# Fitting an antibody Fv to a helical patch on CynR

A phenylalanine on one helix of CynR, an HTH-type transcriptional regulator from Thomasclavelia ramosa, is the landmark of this site. Around its ring lies a largely hydrophobic patch, edged by glutamates and a short glycine-threonine loop.

Target sequence: MNLNQINYFLAICKTMNFTKAAHNLYISQTAVTKQIQLLETELGTKLFNRNNKQIELTEAGRFFLIEAKK

Starting Fv: VH: EVQLVESGAEVKKPGSSVKVSCKASGYMFSIFIIHWVRQAPGQGLEWMGGIISARGATYYAQKFQGRVTITADESTSTAYMELSSLRSEDTAVYYCARGFPFGNEGNYVWGQGTTVTVSS VL: QSALTQPASVSGSLGQSVTISCTGTSSDIGRYNYISWYQQHPGKAPNLMIYETKRASGVSNRFSGSKSGNTASLTISGLQAEDEADYYCSSYGNDNSLVFGGGTKLTVL

Structure prediction before any mutation:
Amino acid sequence: MNLNQINYFLAICKTMNFTKAAHNLYISQTAVTKQIQLLETELGTKLFNRNNKQIELTEAGRFFLIEAKK
Amino acid sequence: EVQLVESGAEVKKPGSSVKVSCKASGYMFSIFIIHWVRQAPGQGLEWMGGIISARGATYYAQKFQGRVTITADESTSTAYMELSSLRSEDTAVYYCARGFPFGNEGNYVWGQGTTVTVSS
Amino acid sequence: QSALTQPASVSGSLGQSVTISCTGTSSDIGRYNYISWYQQHPGKAPNLMIYETKRASGVSNRFSGSKSGNTASLTISGLQAEDEADYYCSSYGNDNSLVFGGGTKLTVL
């Protein structure tokens, strides 16, 4: 887990949109997605759910958001 | 590398207490949950409780409520499980295991286990 | 108290497939609980094999997990001698409680 992955997570949480977060970070959407997947693998949990074209935080994701802001 | 190292084997008399330690390394100790799971000889796995040190939150299985105390020391990245009023039925291997709070996997990393023998 | 039911034992021949079931209530296996599978060889700590339907890092693709209704299943294909072990399902809830099944002894014939 590194600072970039945490910053990417926080950027996604601002808009709940991977594409907008990637634009705000000046990187590709593919790079953001890959780094979030690596973070989720390291934590051993999903941080986001995707249902019917929208994303939302899992309960683990809401917990991680609180800790990441610290 | 994520590691959990538990304290050494213990032999205890009925009515006494035991305190097992679980030293964590290789990850951000405070944001993960440490679970305590025991296994009596020839028996299955039994969850006792867990702790999230960042929130000071503890969780106990109903069966162990009142006999088990789970604590953590962030400065040493160590979790503790203390079981009081020991009986012979408490003879078991005691594992610590790391998971993520509210996460979608069980316990990813396990300690090596601590054998506690309760005999008169 | 919630319990996860597993068969006490299953067997399969070398090279065959076996499926181990884990059945609970909707509160144990429903959409708010995460199901995992552990392998345990004698004298060793449990080892995570499957979380939900995904393989843990380093786990052979011979192991797969599925979930339908109130039943989770572990399937082991191409059975090998080293697959002989105890297998536990677990349920992890949004209250951070953890529940284990009673375990299944797999015998490879």
């Amino acid at each position: 887990m590194n600072l970039n992955q945490i910053n990417y997570f926080l950027a996604i949480c601002k808009t709940m949109n991977f594409t907008k977060a990637a634009h705000n970070l000046y990187i590709s959407q593919t790079a953001v997605t890959k780094q979030i997947q690596l973070l989720e693998t390291e934590l051993g949990t999903k941080l986001f759910n995707r249902n019917n074209k929208q994303i939302e935080l899992t309960e683990a994701g809401r917990f991680f958001l609180i800790e990441a802001k610290k | 590398e994520v590691q959990l190292v538990e304290s050494g084997a213990e032999v205890k008399k009925p009515g006494s207490s035991v305190k097992v330690s679980c030293k964590a390394s290789g990850y951000m100790f405070s944001i993960f949950i440490i679970h305590w799971v025991r296994q009596a000889p020839g028996q299955g796995l039994e969850w006792m409780g867990g702790i999230i040190s960042a929130r000071g939150a503890t969780y106990y299985a109903q069966k162990f409520q009142g006999r088990v105390t789970i604590t953590a020391d962030e400065s040493t990245s160590t979790a503790y499980m203390e079981l009081s009023s020991l009986r012979s039925e408490d003879t078991a291997v005691y594992y610590c295991a790391r998971g993520f709070p509210f996460g979608n996997e069980g316990n990813y990393v396990w300690g090596q286990g601590t054998t506690v023998t309760v005999s008169s | 108290q919630s319990a996860l039911t597993q068969p006490a034992s299953v067997s399969g021949s070398l090279g065959q497939s076996v499926t181990i079931s884990c059945t609970g209530t909707s509160s144990d296996i429903g959409r708010y609980n995460y199901i995992s599978w552990y392998q345990q060889h004698p004298g060793k700590a449990p080892n995570l094999m499957i979380y939900e339907t995904k393989r843990a890092s380093g786990v052979s693709n011979r192991f797969s997990g599925s979930k339908s209704g109130n039943t989770a299943s572990l399937t082991i294909s191409g059975l090998q001698a080293e697959d002989e072990a105890d297998y536990y399902c677990s349920s992890y809830g949004n209250d951070n409680s953890l529940v284990f099944g009673g375990g299944t002894k797999l015998t490879v014939l």

Numbering runs sequentially along each chain. Binder residues carry H: for heavy or L: for light, and target residues have no prefix. All structures and binding changes here are computational predictions, not observations.

That landmark, Phe63, initially meets H:Ile52, H:Arg55 and the CDR-H3 stretch H:Phe100, H:Pro101 and H:Phe102. CDR-H1 covers Met1, Leu43, Phe64 and Glu67, while H:Asn104 hydrogen-bonds to Thr45. Each candidate is built on the parent, the best design so far.

## H:M28L, H:F100M and H:F102N

Predicted binding after these replacements is much weaker. In the parent, H:Met28 lies against Met1, H:Phe100 spans Leu43, Thr45, Ala60, Phe63 and Phe64, and H:Phe102 covers Glu59, Ala60 and Phe63. The candidate cannot be placed reliably. Losing both rings probably removes much of the hydrophobic fit, although the effects cannot be separated.

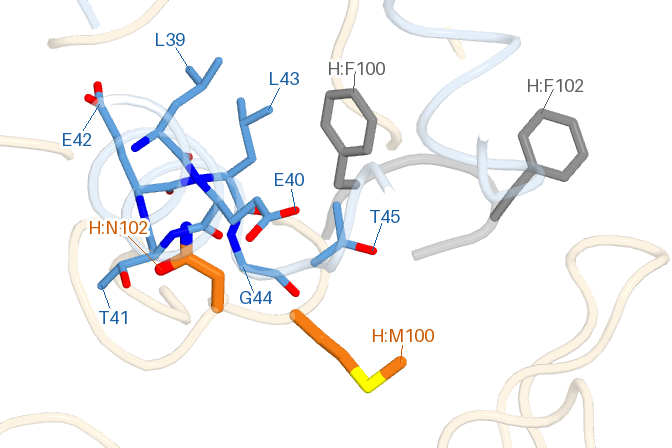
H:F100M and H:F102N are overlaid on the parent's pose near Leu43 and Thr45, with old side chains gray, new ones orange and target residues blue. The close-ups each come from a single predicted structure, whose polar contacts are dashed; a bond that most other predictions lack is treated as absent in the text.

## H:I31H, H:R55Y, H:P101F and H:F102H

Introduced into the binder, this set severely compromises computed affinity. H:Ile31 ordinarily rests on Phe64 and Glu67, and the other three residues surround Phe63. No dependable pose emerges. The histidines may be too polar for this surface, and removing proline may loosen CDR-H3.

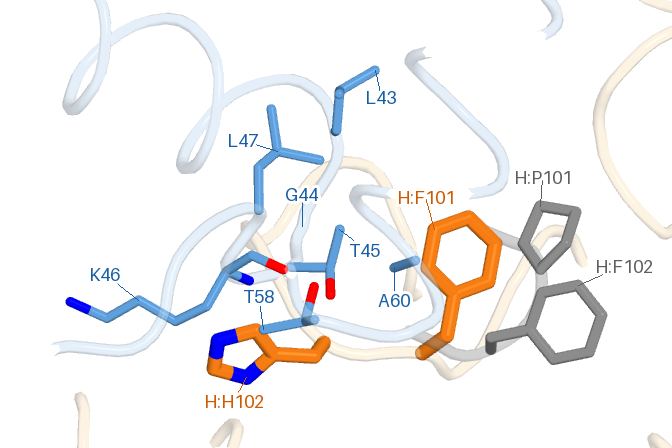
H:F102H and H:P101F are laid onto the parent's pose near Leu43, Thr45 and Ala60.

## H:E105K and H:Y108D

Next to the parent, this candidate is predicted to bind far worse. H:Glu105 only grazes Gly44 and H:Tyr108 has no stable target partner, yet replacing them leaves no convincing complex. The contacts do not explain the loss, and the starting design remains the parent.

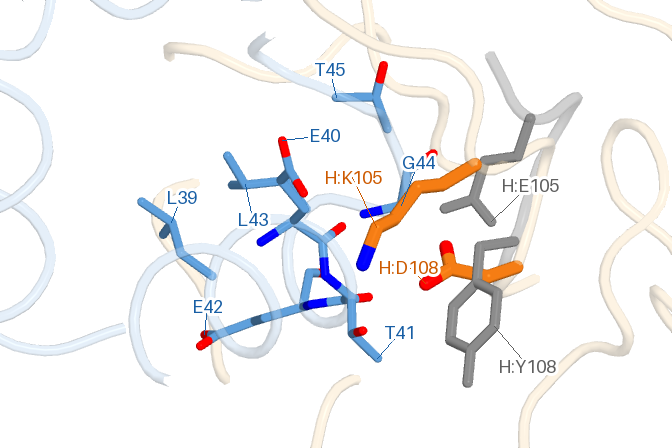
H:E105K and H:Y108D appear on the parent's pose beside Leu39 through Thr45.

## H:N104P and H:E105K

When this pair enters the parent, modelled binding improves. H:Pro104 gives up the asparagine's hydrogen bonds to Thr45 and merely brushes Gly44, while H:Lys105 makes no lasting contact. The Fv shifts, bringing H:Tyr27 onto Met1, Asn2 and Ile6, and easing H:Ile52 off Phe63 and H:Phe100 off Phe64.

Proline restricts the backbone and might favor this new seating, though its effect is not isolated from the charge reversal. Both replacements are carried forward.

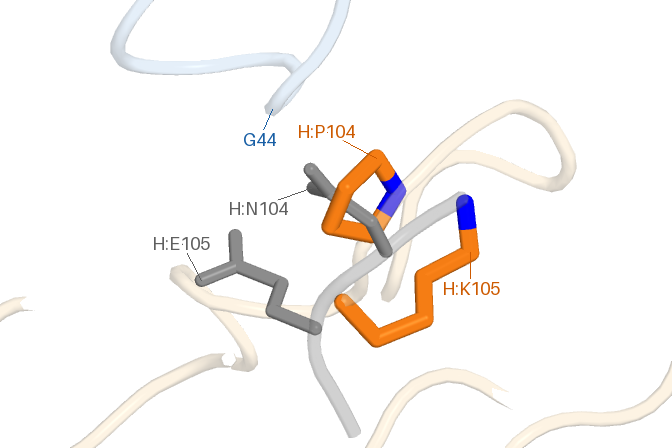
H:N104P and H:E105K are shown near Gly44, with the old binder laid onto the new pose.

## H:I33V, H:I52L, H:P104K and H:N107V

This candidate is expected to bind much less tightly than the new parent, and its placement is uncertain. Valine cannot reproduce the side-chain hydrogen bonding available to H:Asn107, which engages the backbone of Thr41 and Glu42, and lysine removes the proline's constraint beside Gly44. Either might matter. H:Ile33 has no regular target contact to lose, and H:Ile52 only skims Phe63.

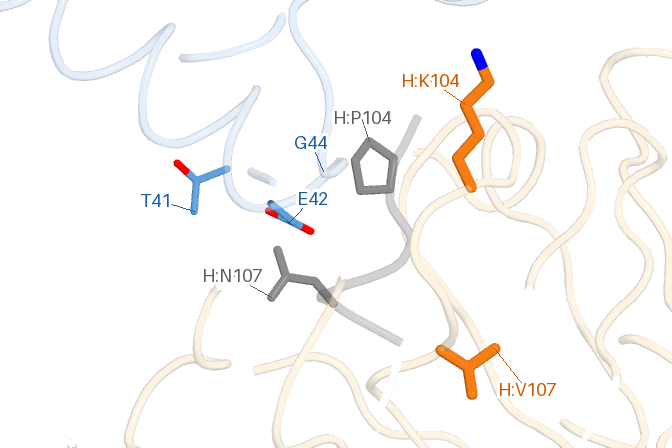
H:N107V and H:P104K are overlaid on the parent's pose near Thr41, Glu42 and Gly44.

## H:F32Y and L:K54N

Computed binding after these replacements is far weaker. H:Phe32 touches Met1 and Leu43, whereas tyrosine keeps only Leu43. Neither L:Lys54 nor its replacement engages the target. H:Tyr27 loses Asn2 and Ile6, and H:Met28 loses Ile6. In exchange, H:Ile52 regains Phe63, H:Phe100 regains Phe64, and H:Gly106 forms a backbone hydrogen bond with Gly44. This mixed picture offers no clear cause.

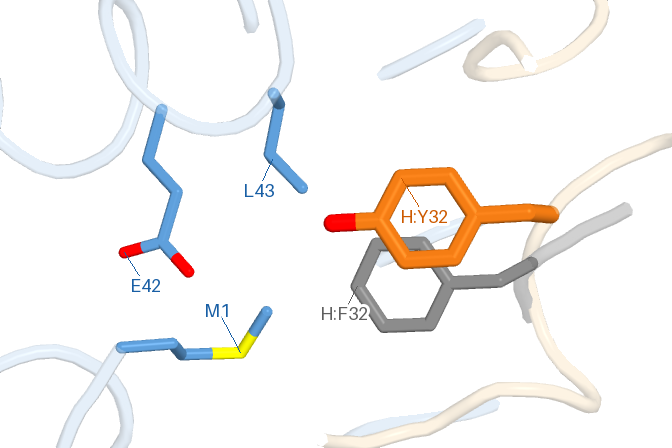
H:F32Y is shown with Met1, Glu42 and Leu43.

## H:Y27N, H:F102Y and H:G103Y

In the binder, these replacements give a greatly reduced predicted affinity, with no trustworthy pose. Asparagine is probably too small and polar to cover Met1, Asn2, Leu3 and Ile6 as H:Tyr27 does. The tyrosines add a hydroxyl where H:Phe102 meets Glu59, Ala60 and Phe63, and bulk where H:Gly103 skirts Gly44 and Thr45.

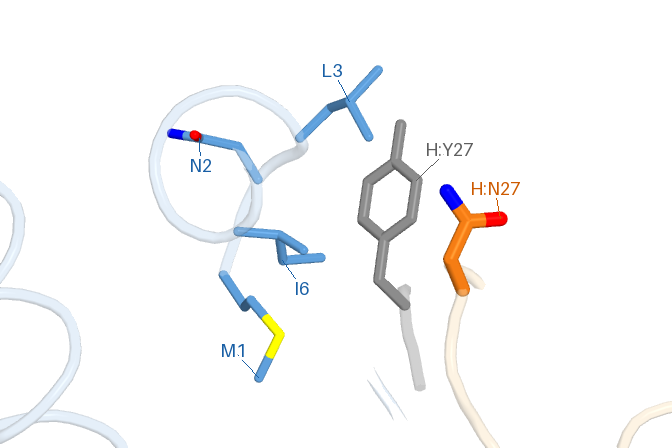
H:Y27N is laid onto the parent's pose beside Met1, Asn2, Leu3 and Ile6.

## H:I31F, H:F102L and H:P104L

Compared with the parent, this candidate is modelled to bind far worse, and it finds no settled position. A larger ring replaces H:Ile31 against Phe63, Phe64 and Glu67, while leucines replace the flat H:Phe102 on that helix and the rigid H:Pro104 by Gly44. All remain hydrophobic, which suggests that shape matters too.

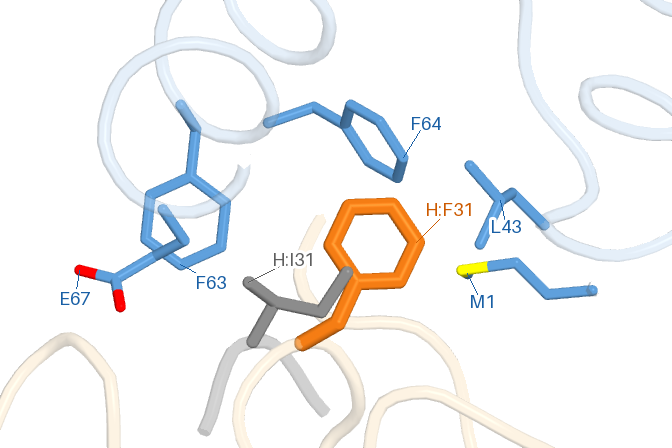
H:I31F appears on the parent's pose among Met1, Leu43, Phe63, Phe64 and Glu67.

## H:F32Y and L:G93N

When this pair is introduced, predicted binding is sharply weakened. H:Tyr32 only brushes Glu42 and Leu43, where phenylalanine sits against Met1 and Leu43. H:Tyr27 loses Met1 and Asn2, and H:Met28 also leaves Met1. L:Asn93, like the glycine, has no steady contact, so any effect it has is presumably indirect.

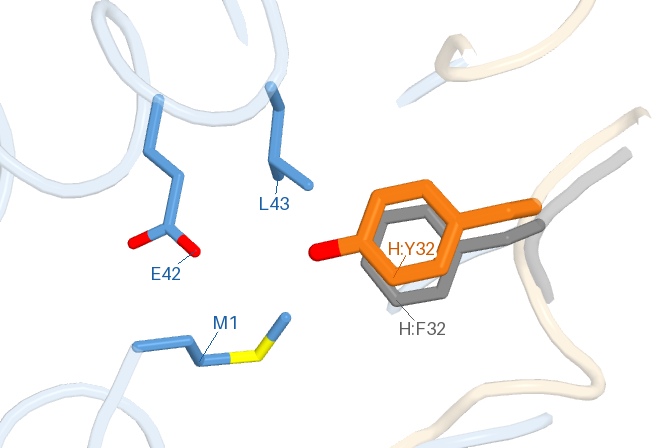
H:F32Y is drawn beside Met1, Glu42 and Leu43.

## H:P104K, H:N107V, H:Y108S and L:G93N

This candidate is computed to bind far less tightly than the parent. None of the new side chains holds the target, and H:Asn107's bonds to Thr41 and Glu42 disappear. The Fv moves: H:Pro101 gains Leu43, H:Phe102 gains Thr45 and H:Lys105 gains Gly44, while H:Phe100 loses Thr45 and H:Tyr27 loses Asn2 and Ile6. A less constrained CDR-H3 may be seating itself less favorably.

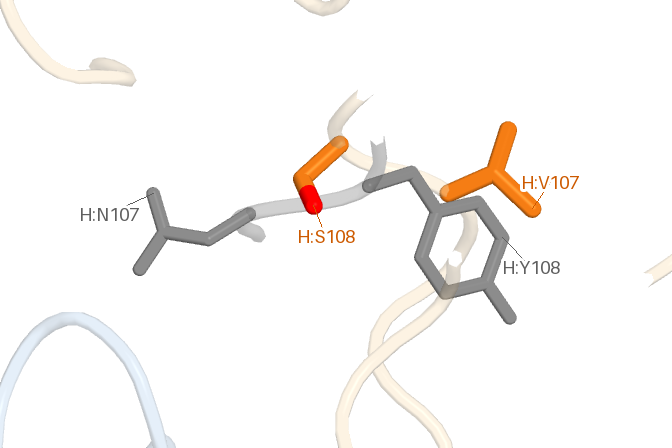
H:N107V and H:Y108S are shown with the old binder on the new pose and no target residue near enough to draw.

## H:F32Y, H:I52L and H:N107A

Predicted binding after these replacements is stronger. H:Tyr32 keeps Leu43 but loses Met1, H:Leu52 skims Phe63 as isoleucine does, and H:Ala107 surrenders the hydrogen bonds to the Thr41 and Glu42 backbone. These contacts do not account for the gain. H:F32Y and H:I52L also occur in losing candidates, so the accompanying replacements appear to matter. All three pass into the new parent.

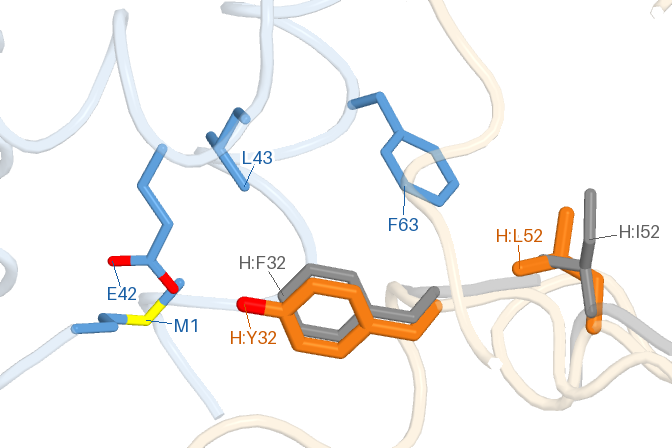
H:F32Y and H:I52L are shown with Met1, Glu42, Leu43 and Phe63.

## H:P104K, H:Y108S and L:K54N

Introduced together, these replacements markedly lower modelled affinity. The light touches of H:Pro104 on Gly44 and H:Tyr108 on Glu42 and Leu43 vanish, and L:Asn54 makes no firm contact. H:Tyr27 also comes away from Met1, Asn2 and Ile6. Removing the proline again accompanies a loss, consistent with a role in shaping the loop.

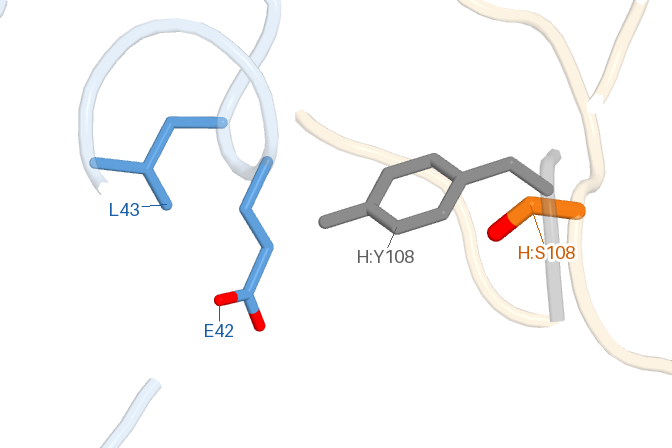
H:Y108S is shown near Glu42 and Leu43.

## H:F100H and H:F102W

Next to the parent, this candidate is expected to bind much worse, and no reliable complex forms in the prediction. Histidine brings polarity to H:Phe100's seat among Leu43, Thr45, Ala60 and Phe63. Tryptophan may be too large for H:Phe102's place on Glu59, Ala60 and Phe63. Aromatic character alone seems insufficient.

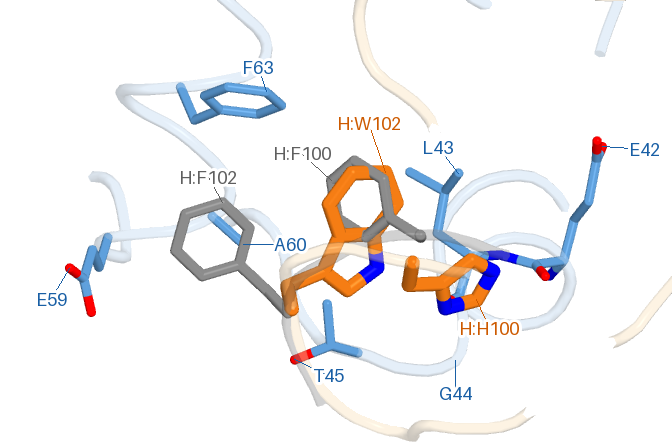
H:F102W and H:F100H are overlaid on the parent's pose near Leu43, Thr45, Glu59, Ala60 and Phe63.

## H:I31L, H:L52D, H:R55N and H:F102Y

When the parent takes these replacements, computed binding falls steeply and the pose becomes uncertain. All four original residues touch Phe63, H:Leu52 only lightly. Aspartate puts a negative charge near that ring, and asparagine lacks arginine's long packing surface, so the set plausibly disrupts the enclosure around it.

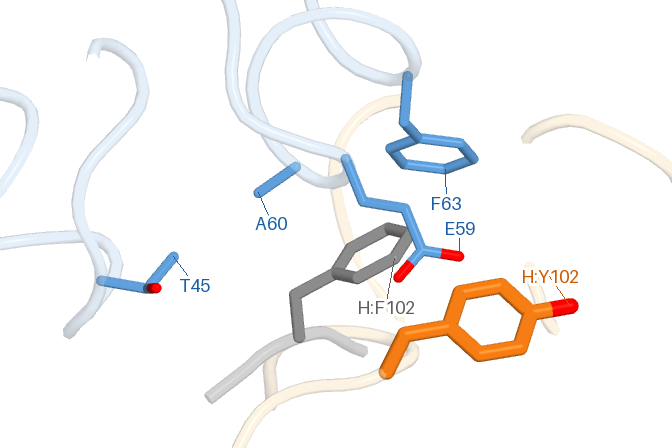
H:F102Y is laid onto the parent's pose beside Thr45, Glu59, Ala60 and Phe63.

## H:Y27V, H:L52A, H:F102Y and H:K105F

This candidate is predicted to hold the target much less tightly than the parent. H:Val27 keeps Met1 but loses Asn2, Leu3 and Ile6, H:Ala52 falls short of Phe63, and H:Tyr102 retains the phenylalanine's partners.

In this parent, H:Lys105 lies on Gly44 and hydrogen-bonds to the backbone of Thr41 and Glu42. Phenylalanine covers Leu43 and Gly44, but its ring cannot donate those bonds. The combined losses apparently outweigh a new salt bridge from H:Arg98 to Glu42.

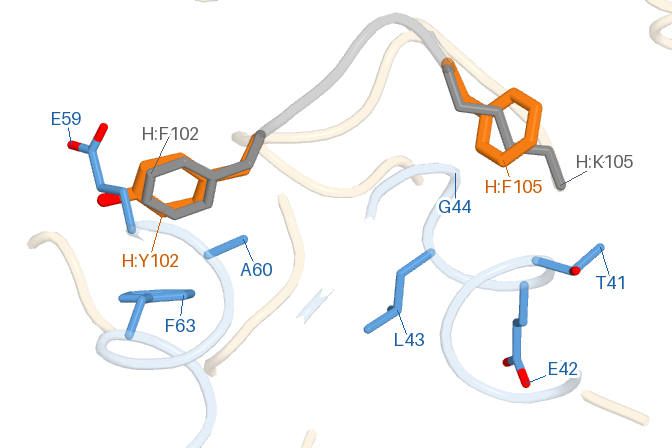
H:F102Y and H:K105F are shown with Thr41 through Gly44, Glu59, Ala60 and Phe63.

## H:Y108D, L:K54N, L:Y92K and L:S97R

Modelled binding after these replacements is stronger. H:Asp108 grazes Glu42, losing the tyrosine's slight touch on Leu43, and the light-chain positions have no persistent target contact before or after. Elsewhere, H:Arg98 forms a salt bridge with Glu42 and H:Ile31 gains Met1, while H:Tyr27 releases Asn2 and Ile6. The benefit is probably indirect and cannot be assigned to one replacement. All four are kept.

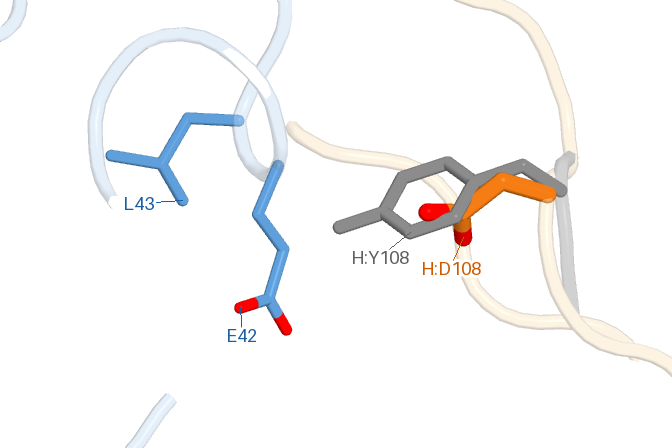
H:Y108D is shown beside Glu42 and Leu43.

## The resulting Fv and what CynR favors

This last candidate is the best overall, with far better predicted binding than the start. It carries H:F32Y, H:I52L, H:N104P, H:E105K, H:N107A, H:Y108D, L:K54N, L:Y92K and L:S97R.

Final Fv: VH: EVQLVESGAEVKKPGSSVKVSCKASGYMFSIYIIHWVRQAPGQGLEWMGGILSARGATYYAQKFQGRVTITADESTSTAYMELSSLRSEDTAVYYCARGFPFGPKGADVWGQGTTVTVSS VL: QSALTQPASVSGSLGQSVTISCTGTSSDIGRYNYISWYQQHPGKAPNLMIYETNRASGVSNRFSGSKSGNTASLTISGLQAEDEADYYCSSKGNDNRLVFGGGTKLTVL

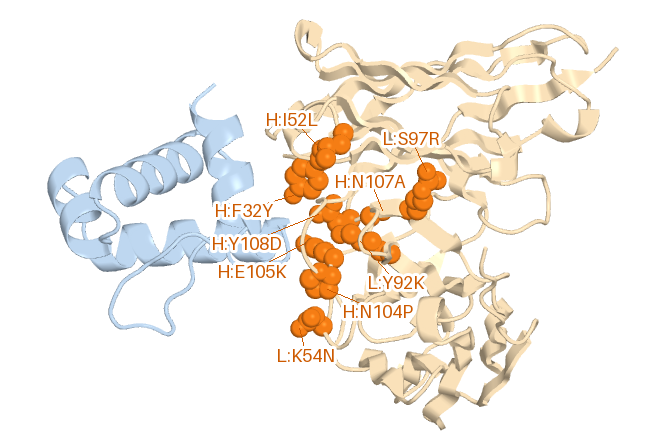
The final complex shows the target in pale blue and the binder in pale orange, with side chains changed from the start as orange spheres.

The predictions favor a largely hydrophobic heavy-chain enclosure for Phe63, built from H:Ile31, H:Leu52, H:Ala54, H:Arg55, H:Phe100, H:Pro101 and H:Phe102. The two phenylalanines extend it toward Leu43, Thr45, Glu59 and Ala60. Alongside, the flexible H:Met28 covers Met1, Ile6, Phe64 and Ala68, and the ring of H:Tyr32 rests on Leu43.

At the rim they favor polar partners: H:Ser30 hydrogen-bonds to Glu67, H:Arg98 pairs with Glu42, and H:Lys105 offers its amine to the Thr41 and Glu42 backbone near a helix end. Proline at H:104 seems useful for loop shape, while the light chain appears to act indirectly if at all.

The predictions argue against replacing H:Ile31, H:Phe100, H:Phe102 or H:Pro104, or shrinking H:Tyr27. Every such candidate fares far worse, though always with other replacements present. Because H:F32Y, H:E105K and H:Y108D occur in both gains and losses, replacements around the rim are best judged in combination, with the hydrophobic center left intact.